Q: The target is a SipL SPOCS domain-containing protein from Caldicellulosiruptor, possibly just one domain of it: MEIQKGCAYLGIIEPHEYDEIKKTHVYKQVLTKGEFEIPEAKPEIEDFSSVVMQITRKKCKLICGPLGDKVIVSGTINLNVMYTAANPQQSVHNVHLCHDVDAFINIKCLEEAHKSFCGCCDVKMYIEWADLEVVDKRKIKGCFLVLITAKCKSVK

The starting design is an 86-residue minibinder: SKYKKFMKALEKIIKKYNIPVKEIEKQFEDFLKDNGSKEEDQVLGVVYIIELVAKKTKKFNKKLSKDLKKLLKEIVREYFKSDDDN

Structure prediction before any mutation:
Amino acid sequence: MEIQKGCAYLGIIEPHEYDEIKKTHVYKQVLTKGEFEIPEAKPEIEDFSSVVMQITRKKCKLICGPLGDKVIVSGTINLNVMYTAANPQQSVHNVHLCHDVDAFINIKCLEEAHKSFCGCCDVKMYIEWADLEVVDKRKIKGCFLVLITAKCKSVK
Amino acid sequence: SKYKKFMKALEKIIKKYNIPVKEIEKQFEDFLKDNGSKEEDQVLGVVYIIELVAKKTKKFNKKLSKDLKKLLKEIVREYFKSDDDN
């Protein structure tokens, strides 16, 4: 849990998870930005109380090409945002938002030069850091540091 | 159920710090009007409704903040587990 400007950010990678990643995985960091709008049925935002994040890998595809092997990764950052409304009561409200992330990570297959099928990759996505900002009454901008990890497995 | 577990834990916090129950109930009723029926949204909402009401009634302190943050971490661990099995 990270506290930034009085807002709690949850769903960030735990420190102990880095130990295995550093030893046995290839990894890449991607900075991605999203824009969000609060639905008209909900009140205008004054400030954030918490942002609970879940990142889900949607797709993973191995590409073997002349510039090396890579895994194309797509995922979704799901946000559960708890906020205080811009009203005299500063009432508590919640909104669900999402942001799609597309990236790639270079890998080295242990197979020979003919790599028509390099095996199943264990690919995971984590959030390392995030920051949400109110831009206007209903407009939110988010910035997310995403960690992508891969560990190639043989296909058996 | 984990919903009952967390709602009971939140009720204990309300009692421990003498936070006005009627104001909590009013705020929670209003919260439910514009949110879905998801259990995790309701439990998270009550955390911040307690904080809001405690601040308005001058019952908010560092000990309450610590208890709420501890429970928040447990709620997130139980409802929002990372699932990278895709």

How does it sit?

A: Every structure and change in binding described here is predicted, with nothing measured. Binder helices 2 and 3 cover the target's Met82, Val92, His93 and Asn94. Helix 4 and the following loop lie across the target's Leu10, Val52 and Gln54.

Q: Binder Gly45, in helix 3, grazes target Met82 and Val92. Can the G45E mutant out-bind the starting design in the model?

A: No, it falls far short, and Gly45 stays. The mutant has no reliable placement on the target. A charged glutamate probably fits poorly against these nonpolar side chains.

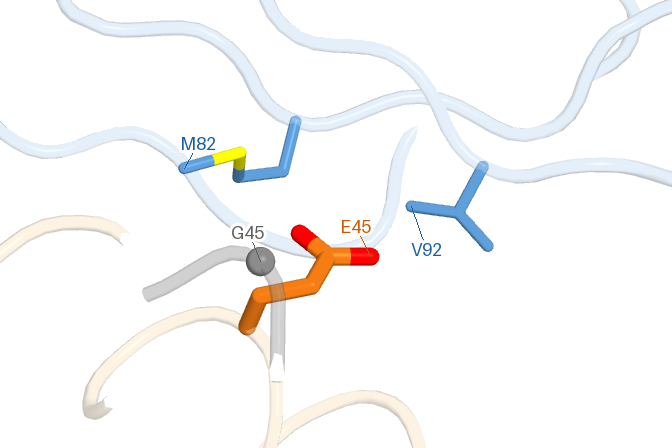
G45E beside target Met82 and Val92, with the old residue gray, the new one orange and target residues blue. Each close-up shows one of several predicted models, with close polar atoms joined by dashes; the text follows the consensus of the predictions, so the two can differ.

Q: Binder Phe80, in the loop after helix 4, rests on target Val52 and Gln54, and its backbone hydrogen-bonds to the latter. Does F80S tighten or loosen the modelled complex?

A: It loosens it greatly, leaving no trustworthy pose. Small, polar serine likely cannot replace the ring's broad packing surface.

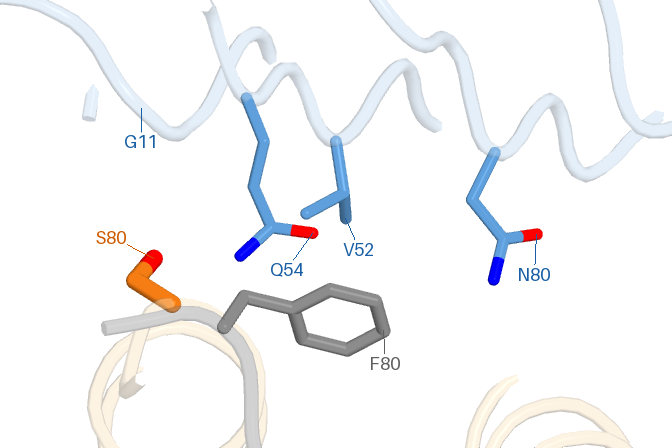
F80S laid onto the earlier pose, near target Val52 and Gln54.

Q: Binder Tyr48, in helix 3, lies against target Ser49, Ser50, Met82 and Val92. Does Y48H reduce predicted binding?

A: No, it increases it, and this mutant becomes the incumbent, the design that further replacements build on. His48 still meets target Ser49, Met82 and Val92 and now hydrogen-bonds to Ser50. Binder Leu44 gains contact with target Val52, while binder Asp41 stops packing against target His96. The smaller polar ring may suit this boundary between serines and nonpolar residues.

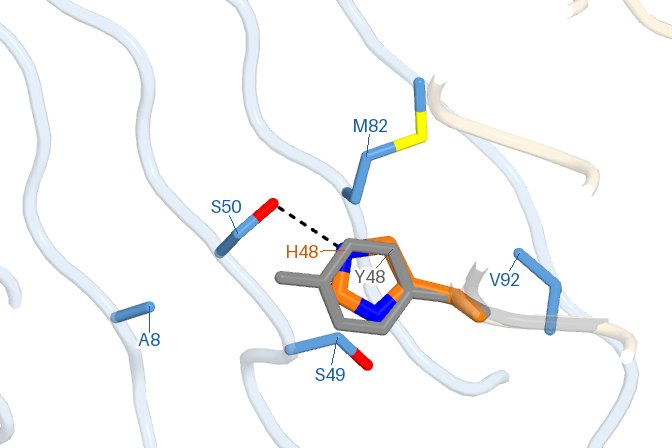
Y48H among target Ser49, Ser50, Met82 and Val92.

Q: F80D puts aspartate where the binder's ring covers target Val52 and Gln54. Is it predicted to out-bind the incumbent?

A: No, it falls far short, and how it would sit is uncertain. As with serine, losing the ring is the likely cost, and a charge beside valine may add to it.

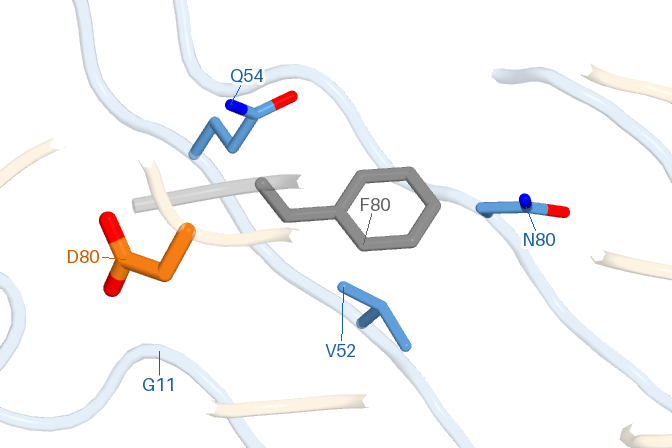
F80D laid onto the earlier pose, near target Val52 and Gln54.

Q: Binder Asp34, in helix 2, holds target Lys42 by a salt bridge and a backbone hydrogen bond, and both touches and hydrogen-bonds to target His93. Does D34Q tighten or loosen the computed complex?

A: It loosens it greatly. Neutral Gln34 loses the salt bridge but keeps the other contacts. That alone may not explain so large a drop, and the longer side chain could be an awkward fit.

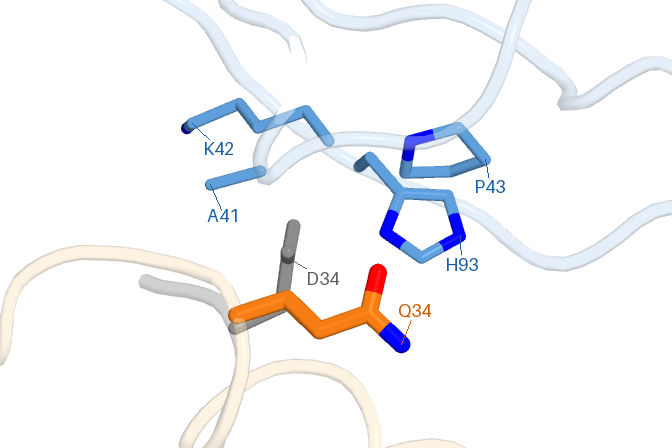
D34Q beside target Lys42 and His93.

Q: D34N replaces that same aspartate, by target Lys42 and His93, with asparagine. Does it reduce predicted binding?

A: No, binding holds, though a tie leaves the incumbent in place. Asn34 keeps only its packing against target His93. Binder Asn35 gains packing and a hydrogen bond there, perhaps compensating, while binder Leu52 leaves target Val92. The salt bridge thus looks dispensable, which points toward length as glutamine's problem.

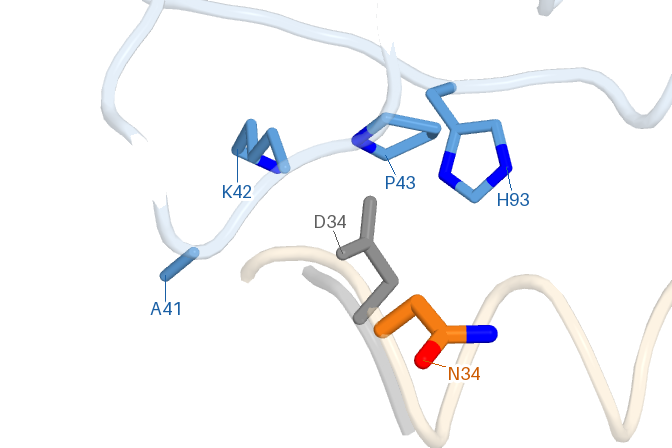
D34N beside target Lys42 and His93.

Q: Binder Leu72, in helix 4, leans on target Leu10. Can L72Q out-bind the incumbent in the model?

A: Yes, it can, making Y48H+L72Q the incumbent. Gln72 still leans on target Leu10, but the binder adopts a different pose. Glutamine may preserve packing through its carbon stem while offering water a polar tip, though this contact alone does not explain the gain.

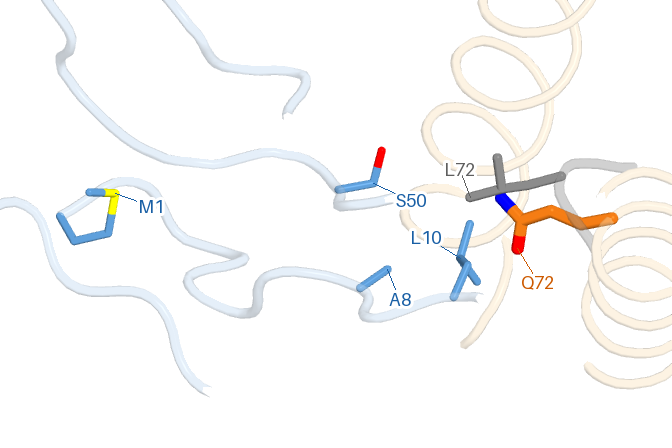
L72Q near target Met1, Ala8, Leu10 and Ser50.

Q: Binder Lys58, in helix 3, has no lasting contact with the target. Does K58L tighten or loosen the modelled complex?

A: Neither; it is about as tight, so Lys58 stays. Leu58 reaches target Gln4, while binder Lys73 loses its salt bridge to target Glu14. These changes may offset each other.

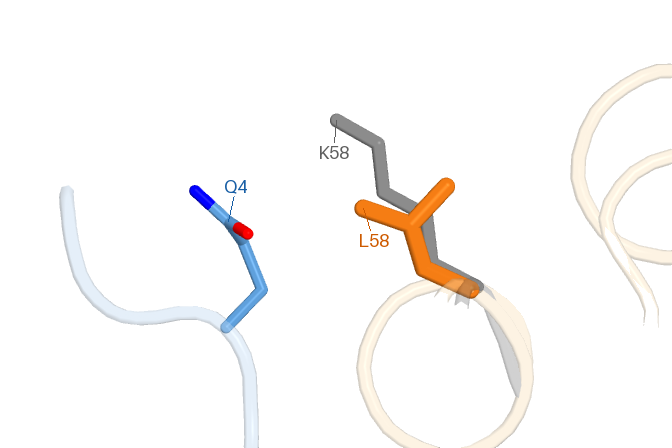
K58L beside target Gln4.

Q: K73R alters the helix 4 lysine that pairs with target Glu14. Does it reduce predicted binding?

A: No, binding holds, and the incumbent stands. Arg73 keeps the positive charge but only brushes that glutamate, suggesting the salt bridge contributes little.

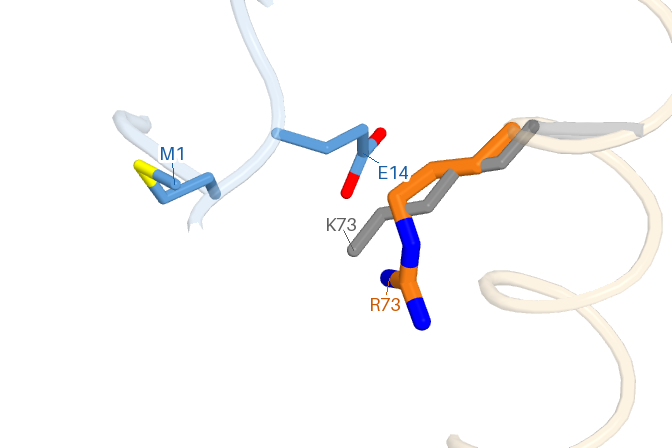
K73R near target Met1 and Glu14.

Q: Binder Asp84, in the terminal loop, has no regular partner on the target. Is D84A expected to out-bind the incumbent?

A: No, it ties. Ala84 settles against target Lys124 and Tyr126, but a methyl group probably buries too little surface to matter.

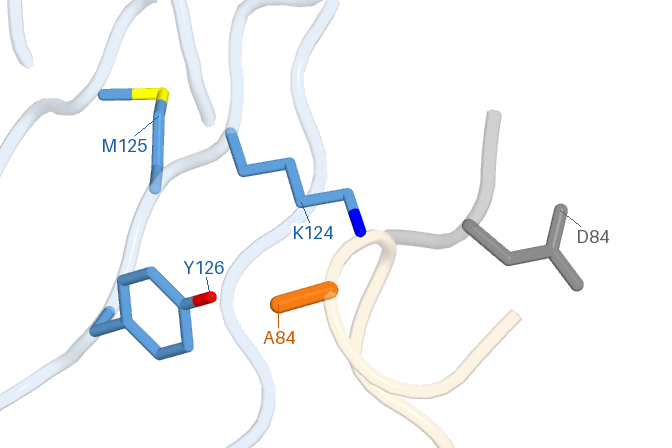
D84A near target Lys124 and Tyr126, with the old binder laid onto the new pose.

Q: Next along that loop, binder Asp85 forms a salt bridge with target Lys124. Does D85Q tighten or loosen the computed complex?

A: Neither, although Gln85 makes no persistent contact. A charge pair so near the chain's end may be too mobile to add much.

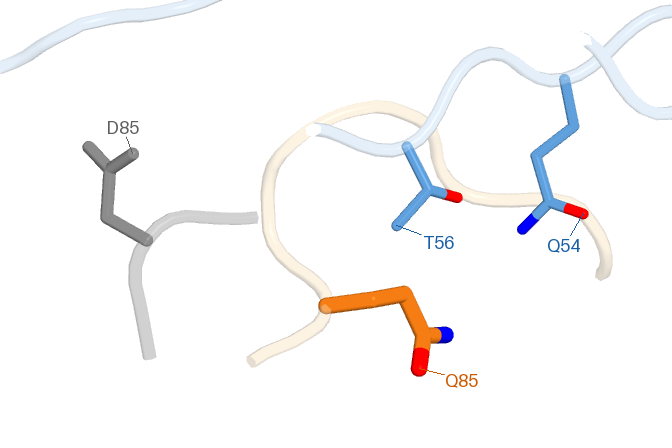
D85Q near target Gln54 and Thr56, with the old binder laid onto the new pose.

Q: In the incumbent's present pose, binder Asp34 simply rests against target His93. Does D34N reduce predicted binding in this setting?

A: No, binding holds again, and Asp34 stays. Asn34 makes the same contact, consistent with size mattering more than charge here.

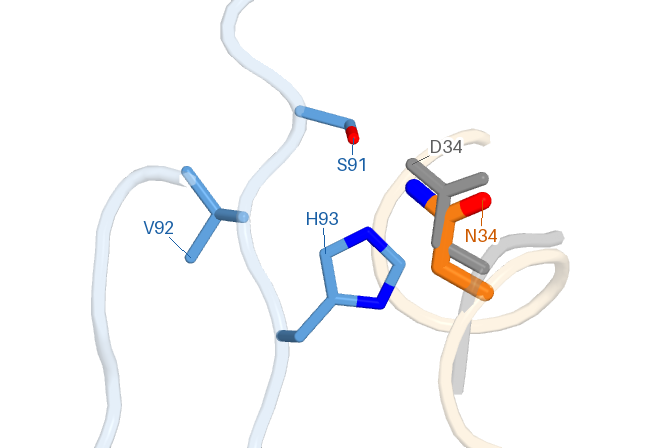
D34N near target Ser91, Val92 and His93.

Q: Binder Lys81, in the terminal loop, hydrogen-bonds through its backbone to target Gln54. Can K81V out-bind the incumbent in the model?

A: No, it ties. Val81 only skims target Gly11, Met53 and Gln54, and binder Ser82 loses its hydrogen bond to the backbone of target Ile55. These loop bonds appear to be expendable.

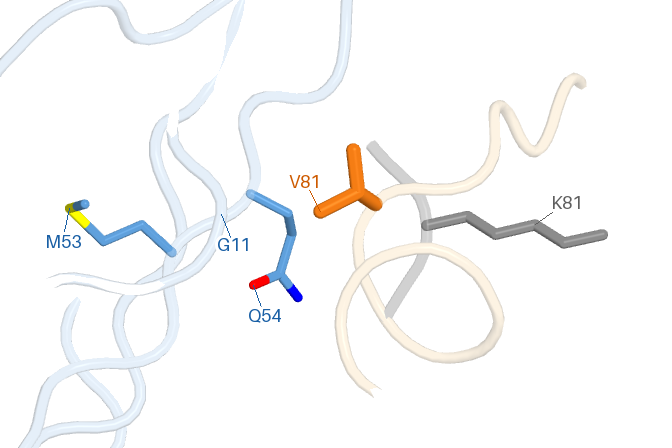
K81V beside target Gly11, Met53 and Gln54.

Q: Binder Val53, in helix 3, makes no consistent target contact. Does V53I tighten or loosen the modelled complex?

A: Neither; the incumbent remains. Ile53 also stays clear of the target, which probably explains why the extra carbon makes little difference.

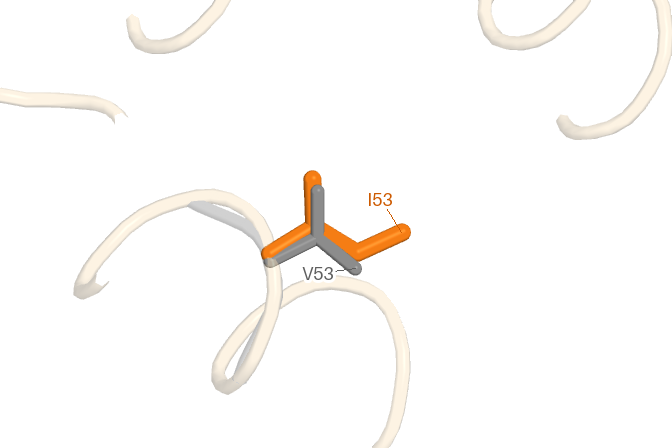
V53I, with no target residue close enough to draw.

Q: Binder Phe31, in helix 2, presses on target Met82 and Val92. Does F31Y reduce predicted binding?

A: No, binding holds without improving. Tyr31 covers the same residues, although binder Asn35 stops packing against target Asn94. The shared aromatic ring likely does the work, with the hydroxyl merely tolerated.

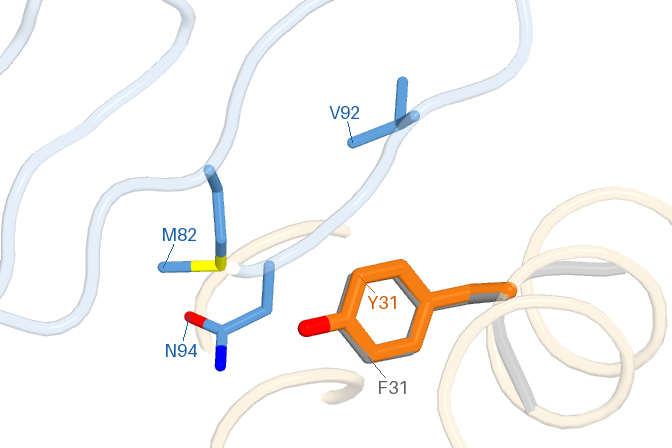
F31Y beside target Met82, Val92 and Asn94.

Q: Binder Phe80 still lies on target Val52 and Gln54. Is F80Q predicted to out-bind the incumbent?

A: No, it falls far short, and the pose shifts. Gln80 hydrogen-bonds to the backbone of target Gly11 and Met53, touches Gly11 and Gln54, and bonds to Gln54 through its own backbone. Binder Tyr79 picks up target Val52 and Gln54. However, binder Leu44, Val76 and Ser82 lose their respective contacts with target Met82, Val52 and Ile55. New polar bonds apparently cannot make up for a ring that helps seat the wider interface.

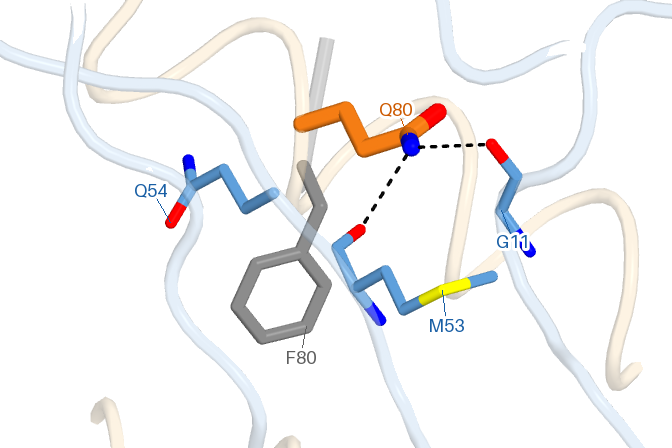
F80Q near target Gly11, Met53 and Gln54, with the old binder laid onto the new pose.

Q: Binder Asp83, in the terminal loop, sits against target Thr56. Does D83E tighten or loosen the computed complex?

A: Neither, so Asp83 stays. Glu83 lightly brushes target Ile55, Thr56 and Arg57. Binder Asp84 gains a salt bridge to target Arg57, and binder Asp85 meets target Lys58. The acidic tail seems to rearrange without net benefit.

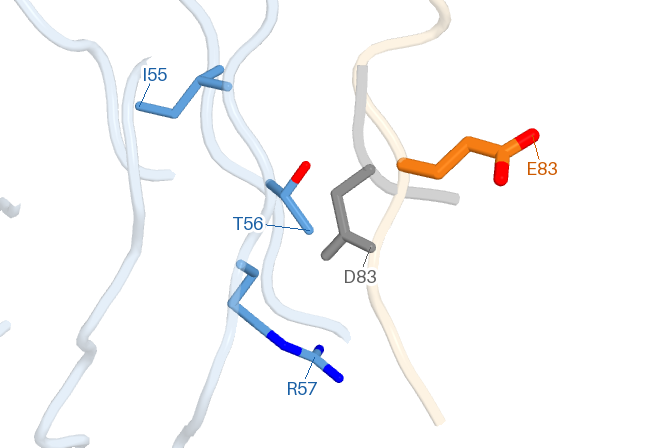
D83E beside target Ile55, Thr56 and Arg57.

Q: Binder Glu51, in helix 3, touches target Ala8. Does E51D reduce predicted binding?

A: No, binding holds, and the incumbent is kept. The shorter Asp51 exchanges that packing for a hydrogen bond to target Ser49, plausibly an even trade.

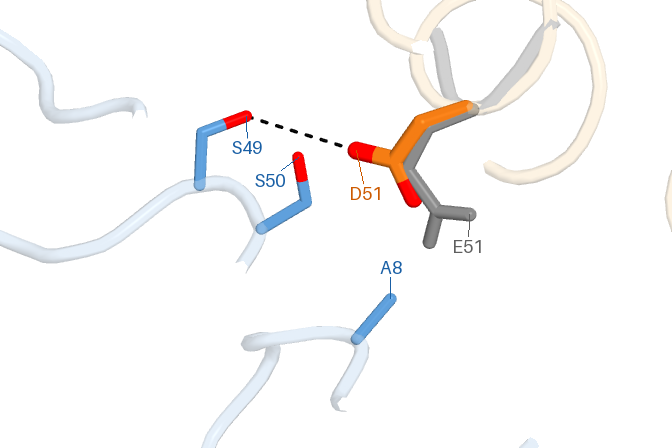
E51D near target Ala8, Ser49 and Ser50.

Q: Which design comes out best overall?

A: Y48H+L72Q, which has a confidently modelled interface and is predicted to bind far better than the start: SKYKKFMKALEKIIKKYNIPVKEIEKQFEDFLKDNGSKEEDQVLGVVHIIELVAKKTKKFNKKLSKDLKKLQKEIVREYFKSDDDN

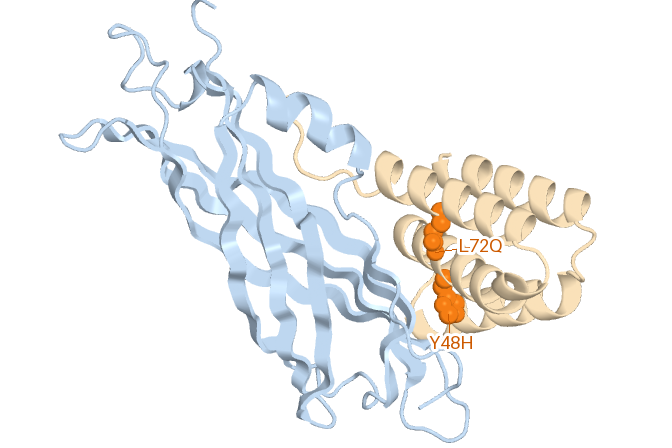
The whole final complex, with the target pale blue, the binder pale orange and the side chains changed by Y48H+L72Q as orange spheres.

Q: What does this target want from a binder?

A: The predictions favor nonpolar cover for its strands: binder Phe31 on target Met82 and Val92, binder Leu44 on target Val52 and Met82, binder Val76 on target Leu10 and Val52, and binder Phe80 on target Val52 and Gln54. The evidence is strongest for Phe80. Binder position 31 accepts either phenylalanine or tyrosine, while the roles of Leu44 and Val76 are inferred from contacts alone.

They also favor polar side chains that can still pack, namely histidine at binder position 48, by target Val92, and glutamine at 72, by target Leu10. Position 34 suits a short aspartate or asparagine against target His93.

The replacements to avoid in the binder are serine, aspartate or glutamine at 80, glutamate in place of Gly45, and glutamine at 34. Reshuffling contacts in the loop beyond Phe80 brings little predicted gain.